The target was a polymer-forming cytoskeletal family protein from Campylobacterota: MGIFSKTNKQPKLQTGTTVINSGTTLKGMIDTKGSIFIDGRFEGIIVATQDVTIGKNGEVLGEIRSKVLTVNGMIDGLFDVDQVNILGSGKVIGKMQYDELIIEHNGIFEGEGKKKNSTLSSKYNKLEINQEYLISEVSE

The starting design was a 65-residue minibinder: MSEAVKKILEKLKTADDYEKMDLRREIYKNLPVELYDELLDGMSEEDLPDFKKKLDIFREAKKNQ

In silico complex, binder last:
Amino acid sequence: MGIFSKTNKQPKLQTGTTVINSGTTLKGMIDTKGSIFIDGRFEGIIVATQDVTIGKNGEVLGEIRSKVLTVNGMIDGLFDVDQVNILGSGKVIGKMQYDELIIEHNGIFEGEGKKKNSTLSSKYNKLEINQEYLISEVSE
Amino acid sequence: MSEAVKKILEKLKTADDYEKMDLRREIYKNLPVELYDELLDGMSEEDLPDFKKKLDIFREAKKNQ
């Protein structure tokens, strides 16, 4: 019954991704050394040492710490990541800090972004402020 | 006043938003739910809304666990 007797088919190589499907609502804290894919609703804190992906139907209210955060749904809160990718259906509301930010065409960021330990972040934040200004005029 | 609560409140006086995020994670992991009201009672009016919202989520989550 050893771990190595069936190494080709061991499920342990497949334990790296937690999936929350559409129709599921969870509250609390997810703390994992793997990756997370969310297509349902989560409220609380997510800590992942690898990737967090918010699918097109996903909604997260709260806080995320991860290596890479990819958003194709909606997130609202505070985000501390190494890289954030906001895809065309993605909407990020709130505050975030990052080493690298990529916003695809039609991606929406409403809030405040800060590049970690970079003197260039204020210059690039001015480009993102154009989207923030537009959203502020609508929110009235 | 509990020492854990006092320490968190002292950290809040100089914390930025991301340090407050770390404090909320520390609260979830380490602070007993029984101390949440003591912590909230000591918070400034500026911090209270955000922390109360998260701690209410934490209370609800911990009832199921």

The site lay mainly on the target's strands, where hydrophobic Met29, Ile45 and Leu78 sat among charged residues such as Lys27, Glu43, Glu63, Arg65 and Lys95. The binder faced it with helices 2 and 4. All structures were predicted, and effects on binding were judged from their computed interface scores rather than measured.

## Design 1: Y18H

Y18H, in helix 2, was predicted to weaken binding. Tyr18 had rested against the target's Leu78, Met96 and Gln97, hydrogen bonding to the backbone of the latter two. Histidine instead hydrogen bonded to target Arg65 and Asp80, which apparently did not make up for the larger ring's contacts. The starting sequence remained the working design.

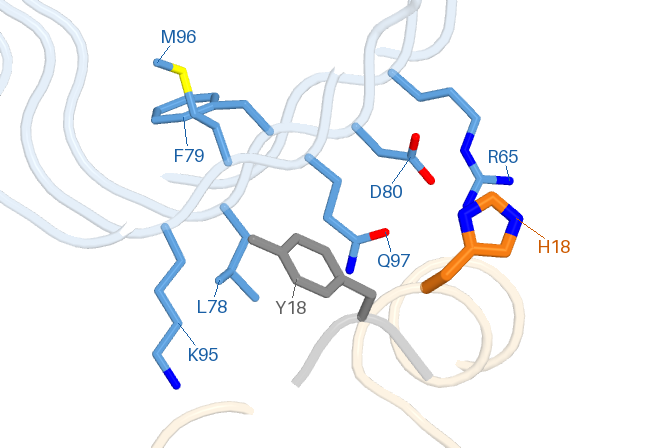
Y18H is shown with the old side chain in gray, the new one in orange, and target residues including Arg65, Leu78, Asp80 and Gln97 in blue. The close-ups each come from a single predicted structure, whose polar contacts are dashed; the text goes by what most predictions agree on, which may be fewer bonds.

## Design 2: K54F

With K54F in helix 4, the binder was far more likely to bind, by the model. Lys54 had leaned only on the target's Glu63, whereas phenylalanine also covered Gly44, Ile45 and Gly62. Glycines leave the backbone exposed, probably offering a flat seat for an aromatic ring. Although binder Tyr18 lost contact with target Met96, K54F entered the working design.

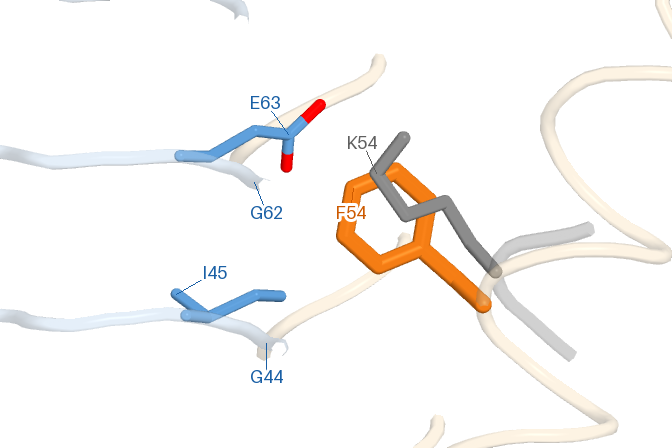
K54F is shown with target Gly44, Ile45, Gly62 and Glu63.

## Design 3: K53W

The neighboring mutation K53W was predicted to strengthen binding. Lys53 had made no lasting contact, but tryptophan reached the target's Glu43, Leu61 and Gly62. Its broad ring plausibly extended the surface buried by binder Phe54. The working design became K53W/K54F.

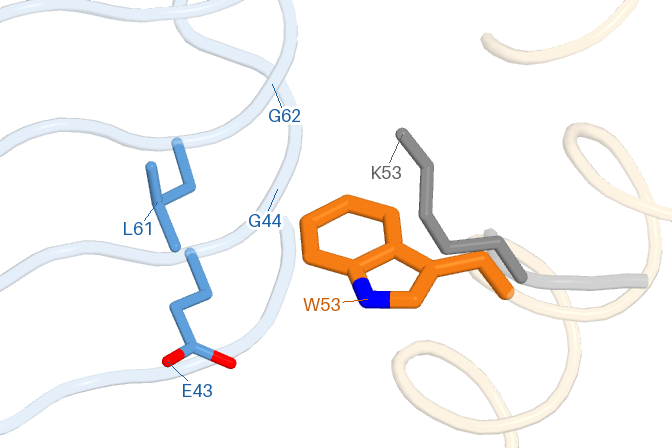
K53W is shown with target Glu43, Gly44, Leu61 and Gly62.

## Design 4: K7Q

K7Q, in helix 1, left predicted binding essentially unchanged. Neither lysine nor glutamine engaged the target, so the charge here seemed to matter little. The mutation was not kept.

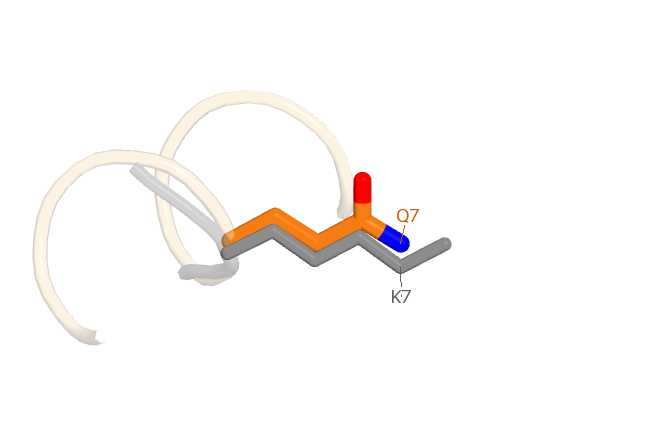
K7Q is shown with no target residue near enough to draw.

## Design 5: R24A

The helix 2 mutation R24A was far inferior by the score. Arg24 had formed a salt bridge with the target's Glu63, while alanine only grazed that residue and Ile45. Removing the long, positive side chain probably left the glutamate without its charge partner inside the interface. The working design retained Arg24.

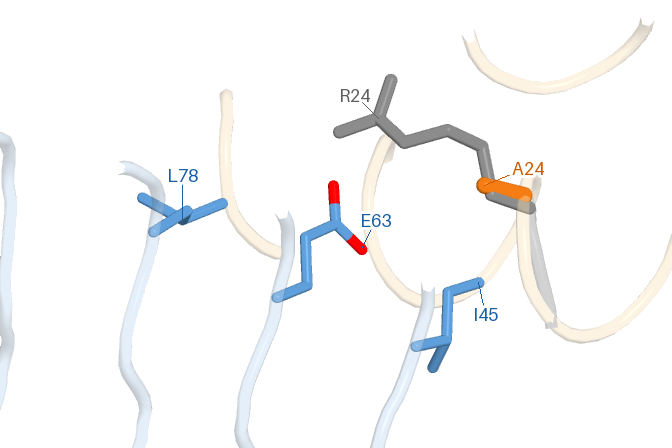
R24A is shown with target Ile45, Glu63 and Leu78.

## Design 6: E3P

E3P made the binder about as likely to bind as before, by the model. Neither residue made steady contact with the target. Proline often disrupts helices, but was perhaps tolerated so near the start of helix 1. It was not carried forward.

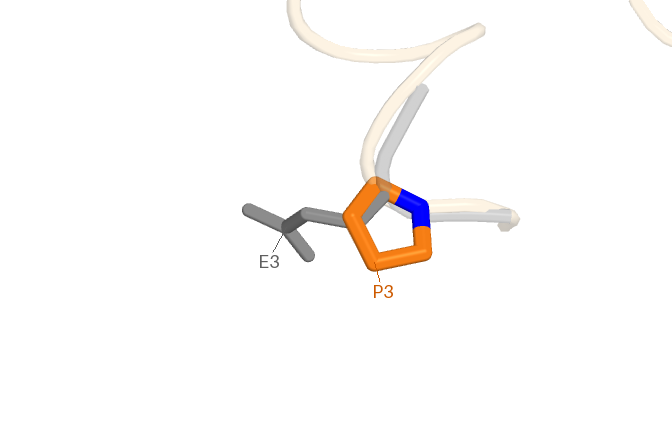
E3P is shown with no target residue in drawing range.

## Design 7: M21E

In helix 2, M21E was predicted to diminish binding. Met21 had lain among the target's Glu63, Arg65, Leu78 and Asp80. Glutamate gained a salt bridge to Arg65 but brought negative charge close to Glu63 and Asp80, and binder Arg25 lost its bridge to target Asp31. Repulsion and the cost of burying a charge likely outweighed the new pairing, and Met21 stayed.

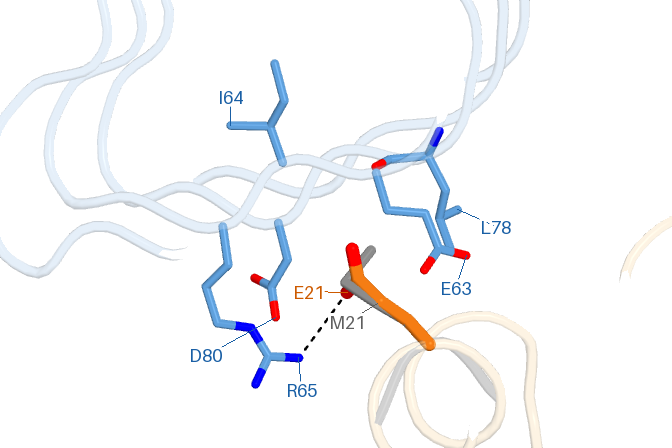
M21E is shown with target Glu63, Arg65, Leu78 and Asp80, with the old binder overlaid on the new pose.

## Design 8: A61L

A61L, in helix 4, proved inferior by the score. Ala61 had just brushed the target's Lys27 and Gly28. Leucine settled against Gly28, but binder Lys29 lost its contact with target Met29. The extra bulk may have disturbed the nearby fit, though the contacts gave no clear explanation. The mutation was dropped.

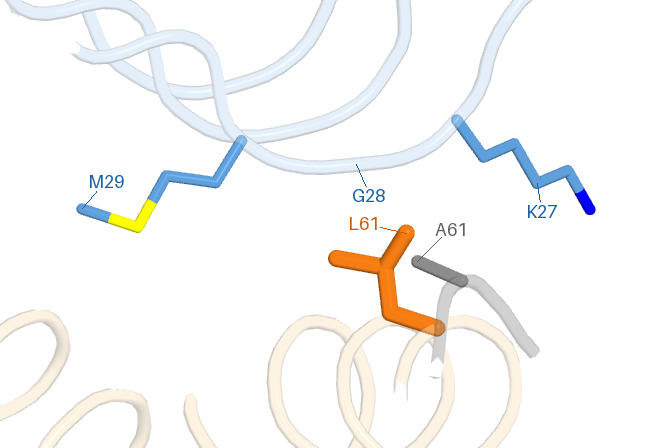
A61L is shown with target Lys27, Gly28 and Met29.

## Design 9: F54K

F54K restored the original lysine and was predicted to weaken binding greatly. Lysine formed a salt bridge with the target's Glu63 but gave up the ring's contacts with Gly44, Ile45 and Gly62. Binder Trp53 also lost touch with target Glu43, and binder Asp50 came near the like-charged Glu63. Covering this patch thus appeared to be worth more than an added charge pair. Phe54 remained in the working design.

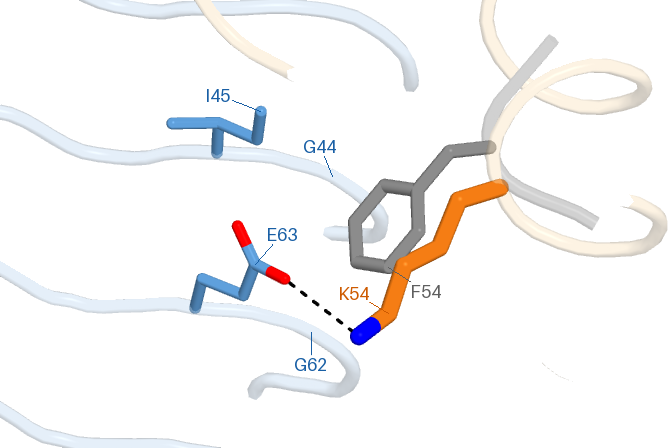
F54K is shown with target Gly44, Ile45, Gly62 and Glu63.

## Design 10: D17W

By the model, D17W in helix 2 made the binder far less likely to bind. Asp17 had touched the target's Leu78 and formed a salt bridge with its Lys95. Tryptophan lay against target Phe79, Asp80 and Gln97 instead. Binder Tyr18 and Met21 both lost contact with Leu78, and Tyr18 lost its hydrogen bond to the Gln97 backbone. The large ring seemed to displace its neighbors as well as remove a charge pair, and it was not adopted.

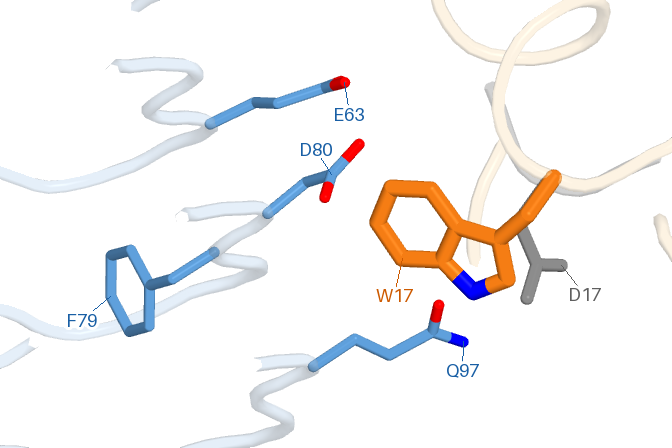
D17W is shown with target Glu63, Phe79, Asp80 and Gln97, with the old binder overlaid on the new pose.

## Design 11: F58H

The model predicted weaker binding for F58H, in helix 4. Phe58 had sat against the target's Ile45, which histidine scarcely reached. A smaller, more polar ring was probably a poorer partner for that hydrophobic side chain. The working design kept Phe58.

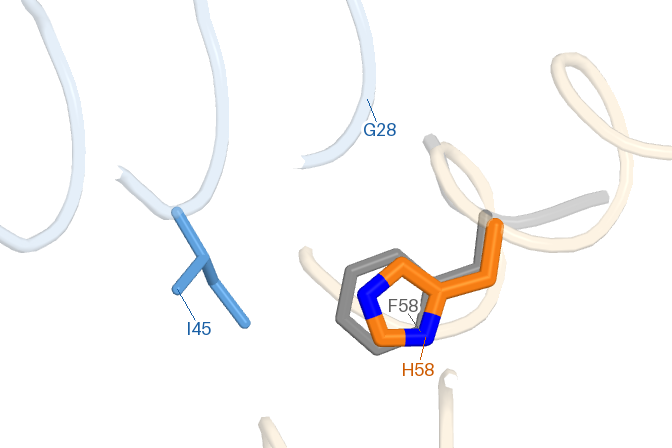
F58H is shown with target Gly28 and Ile45.

## Design 12: D22S

D22S, in helix 2, was level with the working design by the score. Serine abandoned Asp22's salt bridge to the target's Arg65 and formed no lasting contact of its own. That bridge apparently contributed little, as can happen when water competes for both charges. The mutation was set aside.

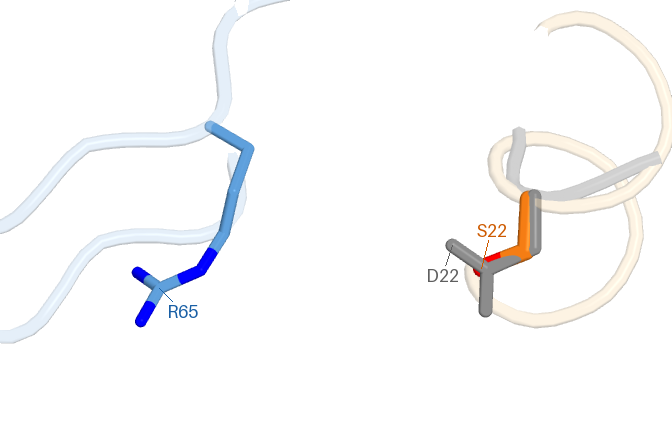
D22S is shown with target Arg65.

## Design 13: M21Y

M21Y was predicted to diminish binding sharply. Tyrosine kept methionine's contacts with the target's Glu63, Arg65 and Leu78, exchanged Asp80 for Ile45, and hydrogen bonded to the target backbone at Ile46 and Arg65. Binder Arg25 lost its salt bridge to target Asp31. These contacts did not readily explain so large a drop, but a rigid ring may have fitted less comfortably than flexible methionine. Met21 was retained.

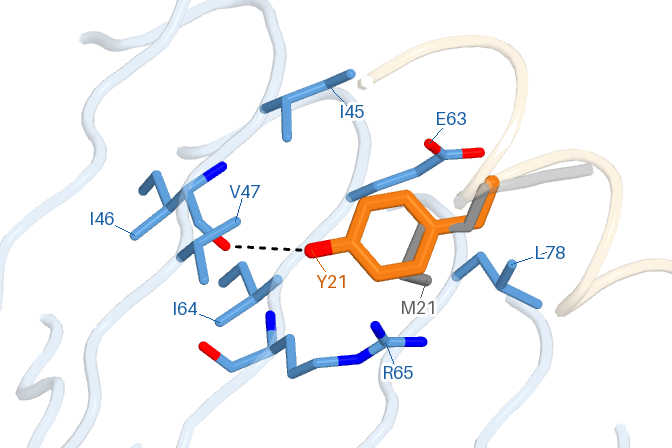
M21Y is shown with target Ile45, Ile46, Glu63, Arg65 and Leu78.

## Design 14: I57V

In helix 4, I57V had little effect on predicted binding. Like isoleucine, valine touched the target's Lys27 and Glu43, suggesting that the shorter side chain sufficed. Binder Glu60 lost its salt bridge to Lys27 at no evident net cost. The working design kept Ile57.

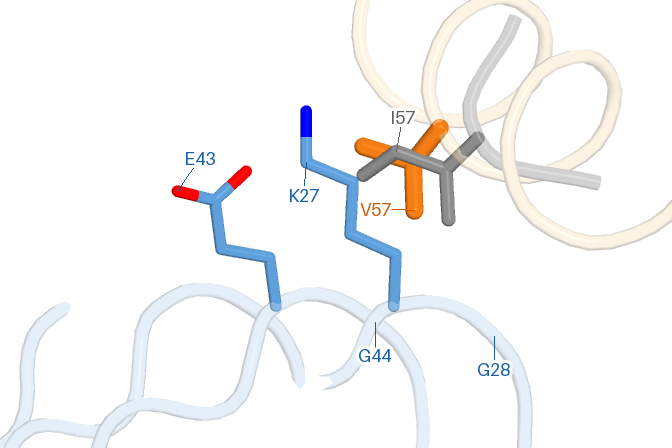
I57V is shown with target Lys27, Gly28, Glu43 and Gly44.

## Design 15: Y18W

Y18W was neither superior nor inferior by the score. In this comparison, Tyr18 lay against the target's Leu78, Asp80, Met96 and Gln97. Tryptophan spread further, onto target Phe79 and Lys95, and replaced tyrosine's hydrogen bonds to the backbone with a bond to Gln97. Wider coverage may have balanced the lost backbone bonds. Tyr18 stayed in place.

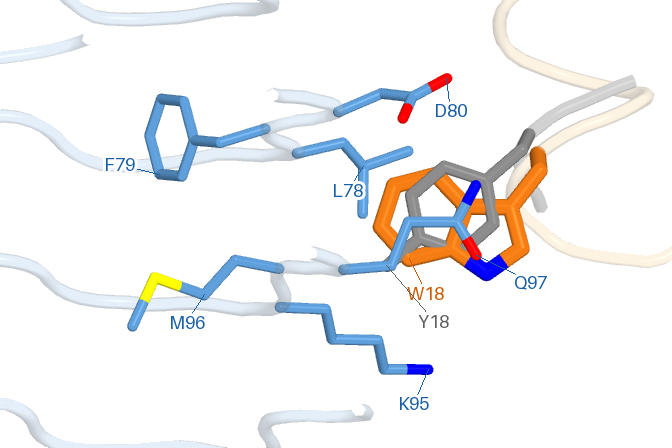
Y18W is shown with target Leu78, Phe79, Asp80, Lys95, Met96 and Gln97.

## Design 16: R25V

R25V, in helix 2, was predicted to boost binding. Arg25 had touched the target's Met29 and Val47 and paired with its Asp31, but also sat near the positive target residue Arg65. Valine nestled against target Met29 and Ile45. Relief from repulsion and a compact hydrophobic fit probably outweighed the lost salt bridge. R25V joined the working design.

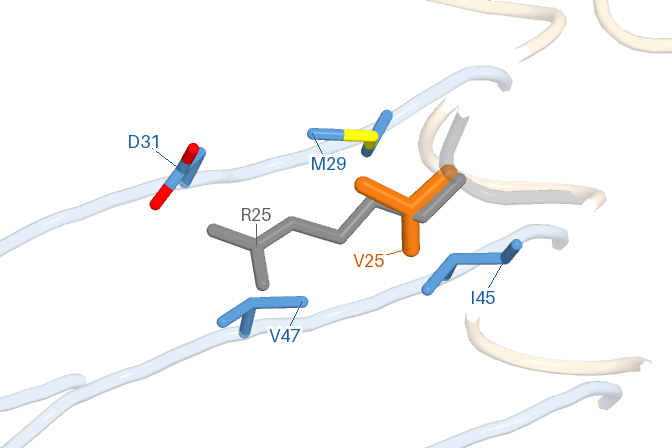
R25V is shown with target Met29, Asp31, Ile45 and Val47.

## What the predictions favored

The best design, R25V/K53W/K54F, had a confidently predicted interface and was far more likely to bind than the start, by the model: MSEAVKKILEKLKTADDYEKMDLRVEIYKNLPVELYDELLDGMSEEDLPDFKWFLDIFREAKKNQ

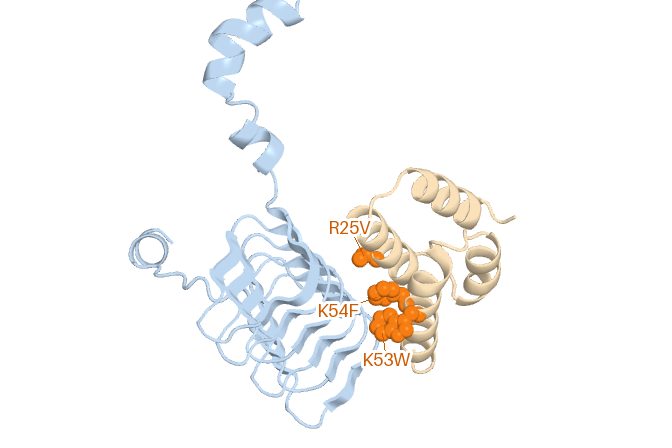
The final complex is shown with the target in pale blue, the binder in pale orange, and the side chains changed by R25V/K53W/K54F as orange spheres.

On helix 4, the predictions favored aromatic rings over the target's glycine-containing surface. Binder Phe54, which gave the largest gain, covered target Gly44, Ile45, Gly62 and Glu63, and binder Trp53 extended the coverage to target Glu43 and Leu61. Position 58 did better with phenylalanine than histidine against target Ile45, while position 57 accepted isoleucine or valine.

On helix 2, they favored a large aromatic residue, tyrosine or tryptophan, at position 18, a flexible, uncharged methionine at 21, and a compact, hydrophobic valine at 25. Charged residues differed in value. Binder Arg24 opposite target Glu63 appeared important, as did binder Asp17 opposite target Lys95, although its only replacement changed both size and charge. The salt bridges from binder positions 22 and 25 were dispensable, and the mutations tried in helix 1 made no appreciable difference.

The predictions argued against added bulk at binder positions 17 and 61, histidine at 18 or 58, glutamate or tyrosine at 21, truncation of Arg24, and lysine at 53 or 54. New hydrogen bonds and salt bridges did not reliably help. The predicted gains came from replacing long, positive side chains with hydrophobic ones that suited the target surface beneath them.